Side-chain swaps in a nanobody against a polymerase beta nucleotidyltransferase domain

The target was a polymerase beta nucleotidyltransferase domain-containing protein from the Patescibacteria group.

Target sequence: MNIRTPIELTQPDNELLTPLPIEALILFGSHAQNVASEWSDYDIAVLVKSNLSKQQRKQIYDKVYDLVSKKINRLVDIDIVFLPEAPMELQNHVAKYGKVLYEQNAQVFPRFRESVMRNYADFAPLRQIFQNATLARITP

Starting nanobody, numbered sequentially along the chain: QVQLQESGGGLVQAGGSLRLSCAASGNISEDNPMGWYRQAPGKEREFVAGIFEDVANYADSVKGRFTISRDNAKNTVYLQMNSLKPEDTAVYYCAALDVEYDLFYWGQGTQVTVSS

This is the structural model for those sequences.
Amino acid sequence: MNIRTPIELTQPDNELLTPLPIEALILFGSHAQNVASEWSDYDIAVLVKSNLSKQQRKQIYDKVYDLVSKKINRLVDIDIVFLPEAPMELQNHVAKYGKVLYEQNAQVFPRFRESVMRNYADFAPLRQIFQNATLARITP
Amino acid sequence: QVQLQESGGGLVQAGGSLRLSCAASGNISEDNPMGWYRQAPGKEREFVAGIFEDVANYADSVKGRFTISRDNAKNTVYLQMNSLKPEDTAVYYCAALDVEYDLFYWGQGTQVTVSS
């Protein structure tokens, strides 16, 4: 069934986000892939240009949580991750399957996607060296 | 907080040699694969060489000319570049993979220019 994302932000919602150092909010996980159950967590990625202080992260976390929770009619968890600090596999998943809820401009998510997928592919040789060394220890 | 600092770049004539260094800080150690990449103007960044423990691998274009090595006491990775060609001209980047937390790091890059 072709259904809109269950979360859509309005212009007033965007105005609450504009003063914060947020480049984008991206829905990922089962809800973004249209395979969510009624019990599925909502997974939200927050894209920023640089690392945040603990105080900035808490301010953004609280604001995003409050905003998203008002859009959901269910008692389910909302998981929020910050993209510079997320594992490479998770960032790649967000790049491939993520659905934009908010971005400062139309180029933010496309640039993020290109950068993450390129970096993920770039590190394949280093992953391979590590994996080969690990296999050598297991199969002398 | 991991930081990678490259040094040793510069201008050299074809056939010459340079040695690049990458000093790692933070929790980067011999338990982390490290390597060198390069990006020429108008081209995509490409793998040059990588090292983990005593094992190294190289891109075909640099085999026999470049050697990667690691000094664990100084937490530093080196790239010895011999028999340099104009085609080796690029910004060279140090990279590290934190396998425990699945994180990757790039240095800021150092310019290598090989004149004909």

Binding was never measured, and all structures and outcomes described here were computed predictions.

The first candidate swapped leucine 97 to isoleucine in the binder's CDR3 loop, which our model estimated to boost binding. Both side chains rested against target Phe123, Leu126 and Arg127. Around them, binder Tyr37 gained contact with target Leu126, and binder Phe104 with target Tyr120 and Arg127, while binder Pro33 and Phe52 lost target Leu126 and Ile129, respectively. Isoleucine branches closer to the backbone, which may have let its aromatic neighbours settle more snugly. This candidate became the parent sequence, the basis for subsequent swaps.

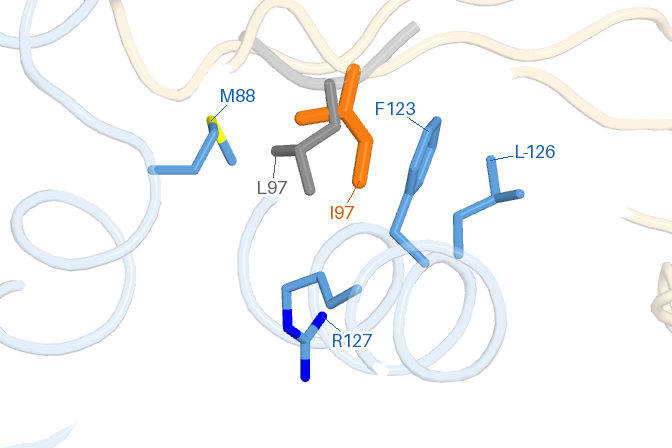
Leucine 97 to isoleucine, with the old side chain gray, the new one orange, and target Met88, Phe123, Leu126 and Arg127 blue. These views use one predicted model apiece and draw its polar contacts as dashes; the text follows the consensus of the predictions, so the two can differ.

With aspartate 102 to glutamate, also in CDR3, predicted binding went down. Binder Asp102 had lain against target Pro87 and Met88 and hydrogen-bonded to the backbone of Met88 and Glu89, despite the latter's like charge. Glutamate kept the Pro87 contact and a backbone-to-backbone bond with Met88 but lost the rest. Its extra methylene probably carried the carboxylate past the target's backbone amides. Asp102 was retained.

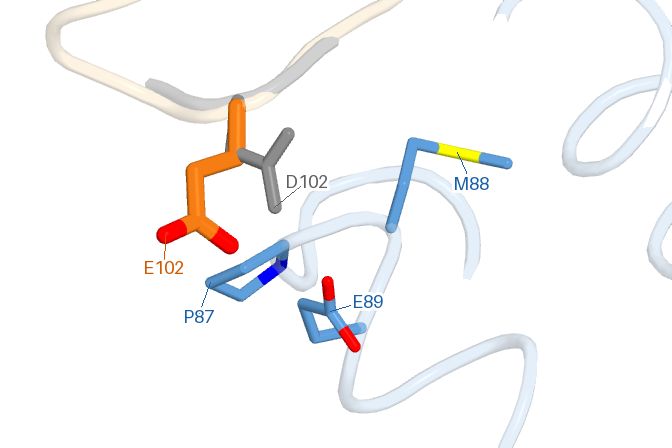
Aspartate 102 to glutamate, with target Pro87, Met88 and Glu89.

Within the binder's CDR2, swapping phenylalanine 52 to leucine together with glutamate 53 to lysine left predicted affinity about the same. Leu52 kept target Phe130 and exchanged Ala133 for Ile129, while Lys53 gave up the glutamate's salt bridge to target Arg137. Binder Pro33 regained target Leu126. New packing may have offset the lost charge pair, or that pair may have mattered little. Neither swap was kept.

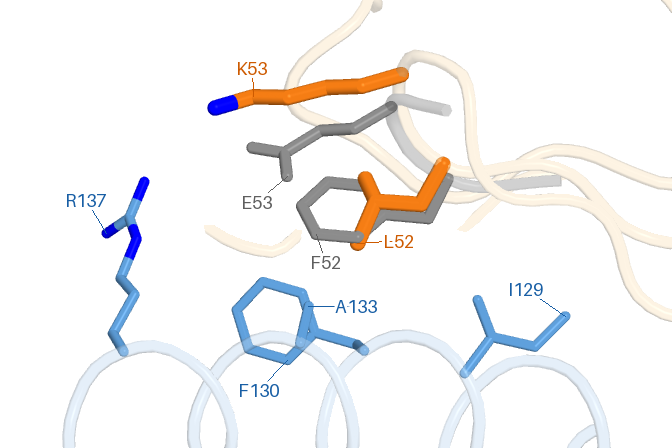
Phenylalanine 52 to leucine and glutamate 53 to lysine, with target Ile129, Phe130, Ala133 and Arg137.

The candidate carrying glycine 50 to serine in CDR2 was predicted to bind about as tightly as the parent sequence. Glycine had only grazed target Leu126 and Ile129, whereas serine sat against Ile129. Binder Phe52 and Val55 also reached Ile129, but binder Asn57 lost it, and binder Phe104 lost target Arg127. The small hydroxyl side chain apparently redistributed contacts without net benefit, and Gly50 stayed.

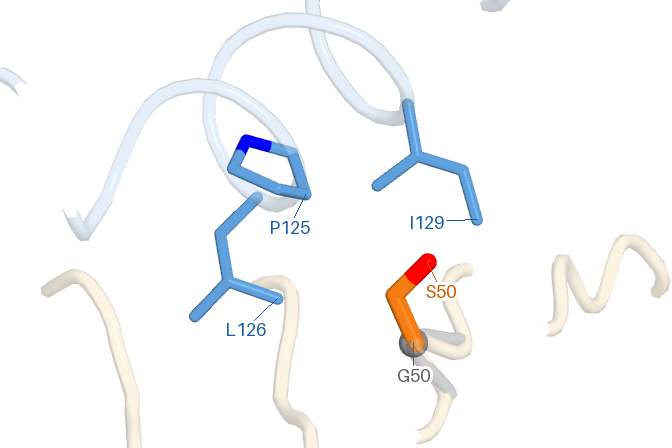
Glycine 50 to serine, with target Pro125, Leu126 and Ile129.

A candidate combining glycine 50 to isoleucine and asparagine 57 to isoleucine, both in CDR2, was modelled as associating far less readily than the parent sequence. Both original residues had been beside target Ile129, but the new binder could not be placed on the target with confidence, so its contacts offered no explanation. Crowding by the branched side chains was plausible, although neither could be singled out. Both were discarded.

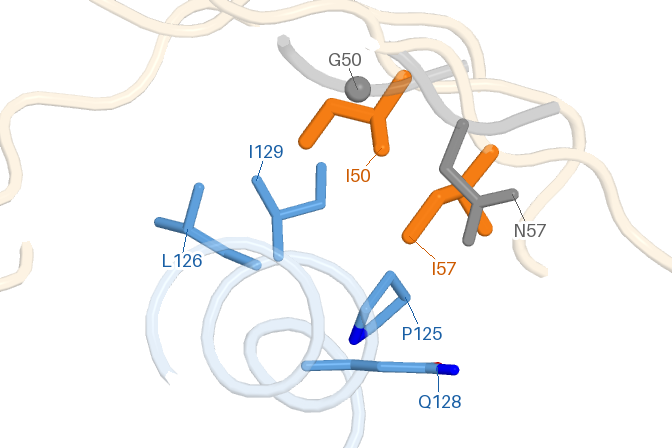
Glycine 50 to isoleucine and asparagine 57 to isoleucine, with target Pro125, Leu126, Gln128 and Ile129.

Our model estimated that methionine 34 to phenylalanine, in CDR1, did not appreciably change binding. Either residue made only glancing contact with target Leu126, so the aromatic ring presumably added little to the interface. The parent sequence was unchanged.

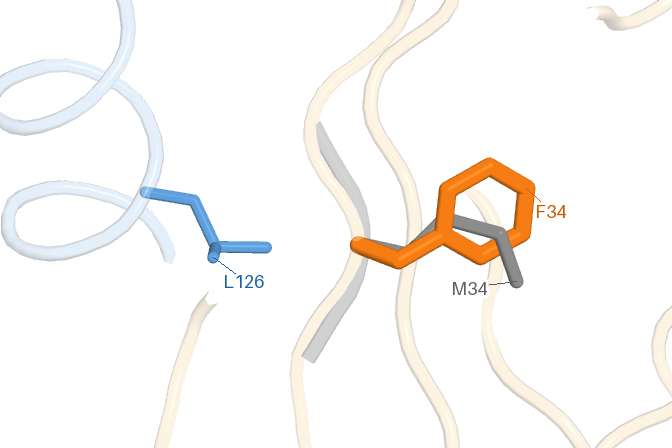
Methionine 34 to phenylalanine, with target Leu126.

On swapping leucine 103 to isoleucine in CDR3, computed binding fell. Leucine had nestled against target Met88, which isoleucine scarcely reached, and neighbouring binder Phe104 lost target Arg127. Moving the branch toward the backbone seemed to remove a useful contact without supplying another, and the swap was dropped.

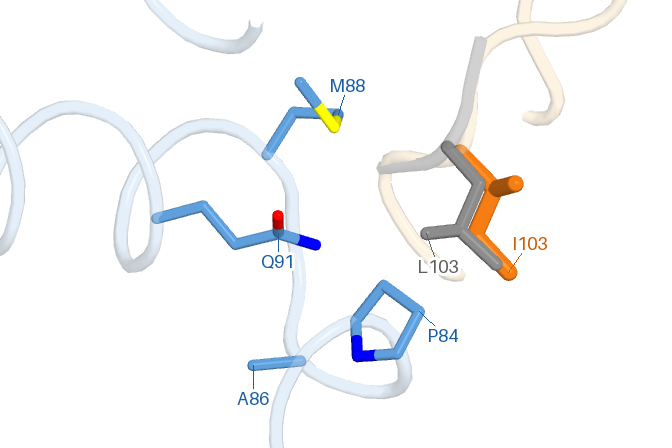
Leucine 103 to isoleucine, with target Pro84, Ala86, Met88 and Gln91.

Within the same binder loop, phenylalanine 104 to leucine decreased predicted affinity. The ring had spanned target Met88, Asn119, Tyr120, Phe123 and Arg127, whereas leucine missed Tyr120 and Arg127. A salt bridge appeared between binder Glu44 and target Arg118, but apparently could not make up for the broad aromatic surface. The swap was not adopted.

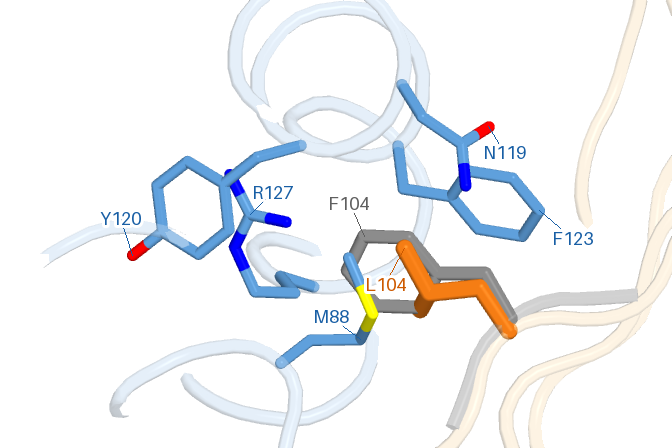
Phenylalanine 104 to leucine, with target Met88, Asn119, Tyr120, Phe123 and Arg127.

The candidate pairing glycine 35 to isoleucine in CDR1 with leucine 103 to isoleucine was expected to bind far less tightly than the parent sequence. Binder Gly35 had brushed target Leu126, and binder Leu103 had leaned on target Met88, but no reliable arrangement of the new complex emerged. Because Ile103 alone had cost less, bulk at position 35 probably added to the damage. Neither swap was carried forward.

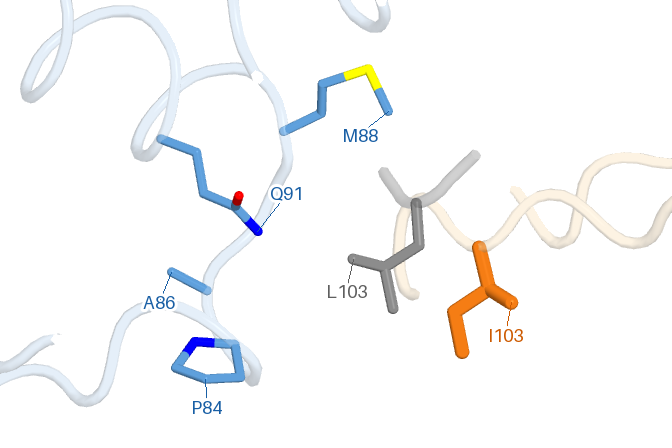
Leucine 103 to isoleucine in the paired candidate, with target Pro84, Ala86, Met88 and Gln91.

With isoleucine 51 to leucine in CDR2, the binder was predicted to associate about as readily as the parent sequence. Isoleucine had marginal contact with target Ile129, and leucine was similarly peripheral to Leu126 and Ile129. Rearranging a hydrophobic side chain so little involved probably changed little for the target, and Ile51 remained.

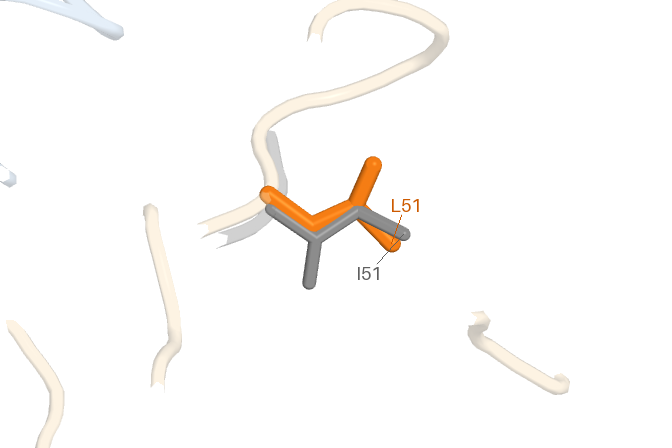
Isoleucine 51 to leucine, with no target residue near enough to be drawn.

Our model estimated that phenylalanine 104 to isoleucine greatly diminished binding. Isoleucine held on to target Met88 and Phe123 but lost Asn119, Tyr120 and Arg127, while binder Val55 gained target Ile129. Leucine here had at least preserved the Asn119 contact, suggesting that a side chain branched near the backbone was an even poorer substitute for the ring. The parent sequence stood.

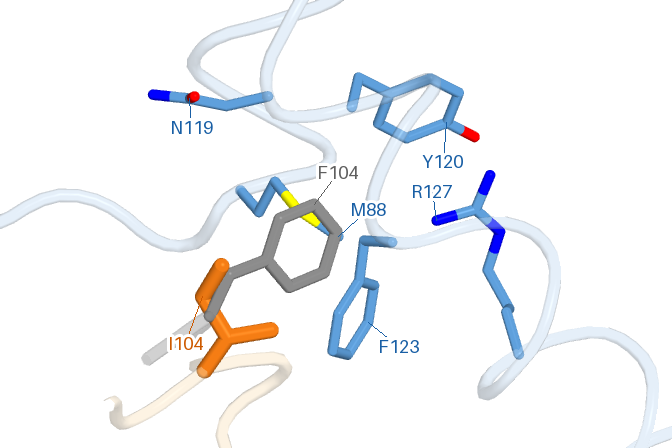
Phenylalanine 104 to isoleucine, with target Met88, Asn119, Tyr120, Phe123 and Arg127.

For valine 99 to tyrosine together with leucine 103 to histidine, both in CDR3, modelled binding went down. Tyr99 met target Phe130 as valine had, but His103 only skimmed the target loop and helix start from Glu85 to Met88. Binder Asp102 gained contact with target Glu89 while losing packing and a hydrogen bond with Met88, and binder Phe104 lost target Arg127. A looser hold around Met88 was a likely cause, though the swaps were not tested separately. Both were set aside.

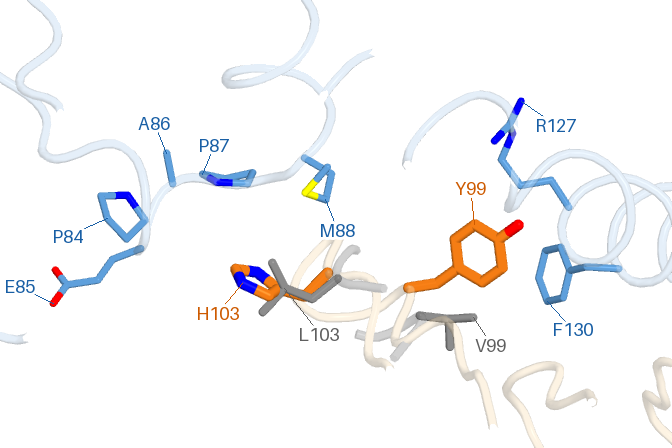
Valine 99 to tyrosine and leucine 103 to histidine, with target Pro84 through Met88, Arg127 and Phe130.

Within the binder, aspartate 31 to leucine in CDR1 combined with phenylalanine 104 to leucine lowered predicted affinity. Position 31 lost its faint contact with target Phe130, and Leu104 retained only target Met88. Binder Ala95 lost target Phe123, and binder Asp102 lost its hydrogen bonds to Met88. New polar links from binder Glu44 and Arg45 to target Arg118, and from Arg45 to target Asp122, evidently did not compensate. Leu104 had been unfavorable alone and could have accounted for the decline. The pair was rejected.

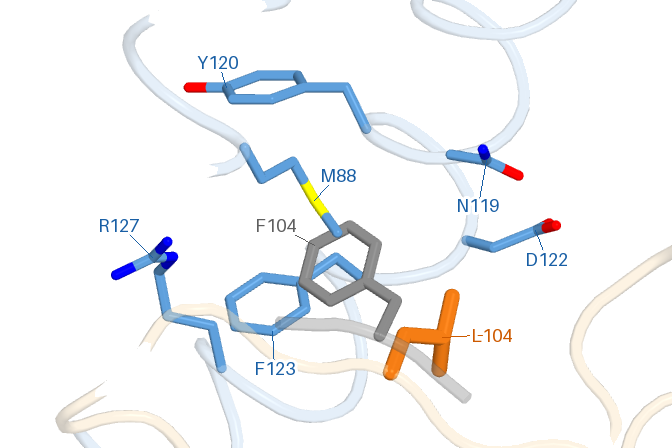
Phenylalanine 104 to leucine in the paired candidate, with target Met88, Asn119, Tyr120, Asp122, Phe123 and Arg127.

The candidate with leucine 103 to glutamine was predicted to bind more tightly than the parent sequence. It traded leucine's packing against target Met88 for a hydrogen bond to the backbone of target Ala86. Isoleucine and histidine had surrendered that packing without a firm replacement, whereas glutamine's flexible amide apparently had the reach and geometry to engage the loop. This candidate became the parent sequence.

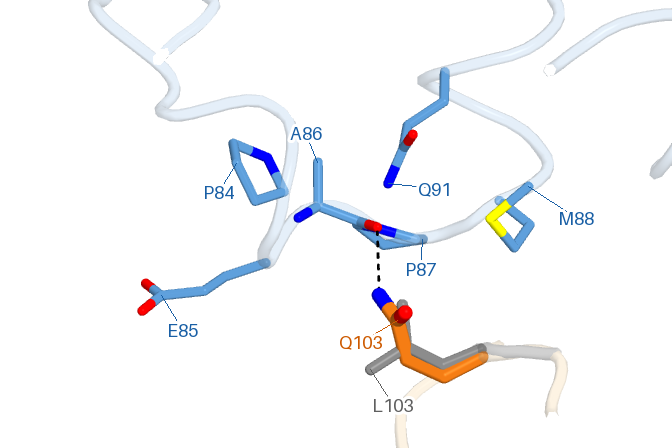
Leucine 103 to glutamine, with target Pro84 through Met88 and Gln91.

A candidate joining serine 29 to threonine in CDR1 with phenylalanine 104 to tyrosine was computed to associate more readily than the parent sequence. Neither residue at position 29 made lasting contact with the target. Tyr104 preserved the ring's contacts with target Met88, Asn119, Tyr120 and Phe123 and replaced packing against Arg127 with a hydrogen bond. Binder Gln103 also gained a bond to the backbone of target Glu85. The added hydroxyl offered a plausible explanation, but neither swap was isolated, and both were kept.

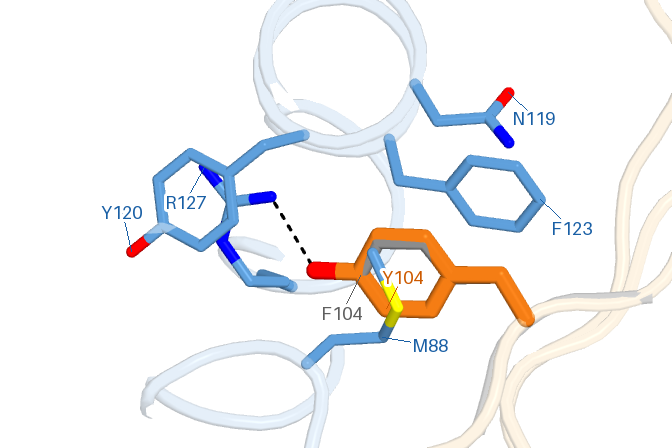
Phenylalanine 104 to tyrosine, with target Met88, Asn119, Tyr120, Phe123 and Arg127.

That candidate was the best overall, carrying Thr29, Ile97, Gln103 and Tyr104, and was predicted to bind far better than the starting nanobody, with a confidently modelled interface.

Final sequence: QVQLQESGGGLVQAGGSLRLSCAASGNITEDNPMGWYRQAPGKEREFVAGIFEDVANYADSVKGRFTISRDNAKNTVYLQMNSLKPEDTAVYYCAAIDVEYDQYYWGQGTQVTVSS

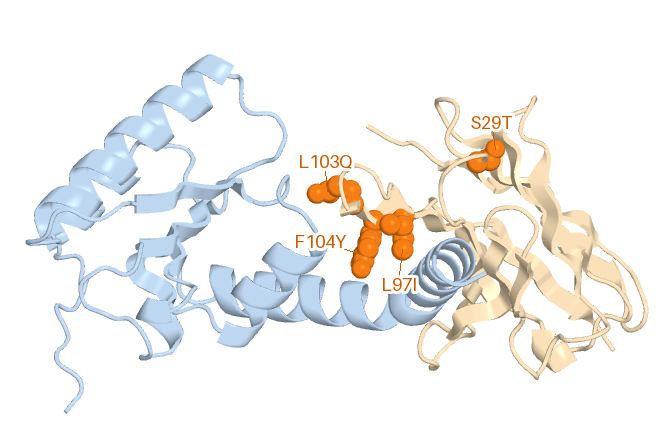
The whole final complex, with the target pale blue, the binder pale orange, and side chains that differ from the start as orange spheres.

Taken together, the predictions favored a binder that covered the target's helical Phe123, Leu126 and Phe130 with hydrophobic side chains. Binder Ile97 was preferred to leucine there, accompanied by Pro33, Tyr37, Phe52, Ala95, Val99 and Trp106. Binder position 104 called for an aromatic ring, with tyrosine also able to hydrogen-bond to target Arg127. Along the target backbone from Pro84 to Glu89, the predictions favored polar side chains of suitable reach, namely a short aspartate at binder position 102 and glutamine at 103. They were indifferent to the swaps tried at binder positions 34 and 51 to 53, and to serine at 50. They disfavored aliphatic residues at 104, glutamate at 102, isoleucine at 103 and the Tyr99 and His103 pair, and strongly disfavored the combinations that put isoleucine in place of binder Gly35 or Gly50.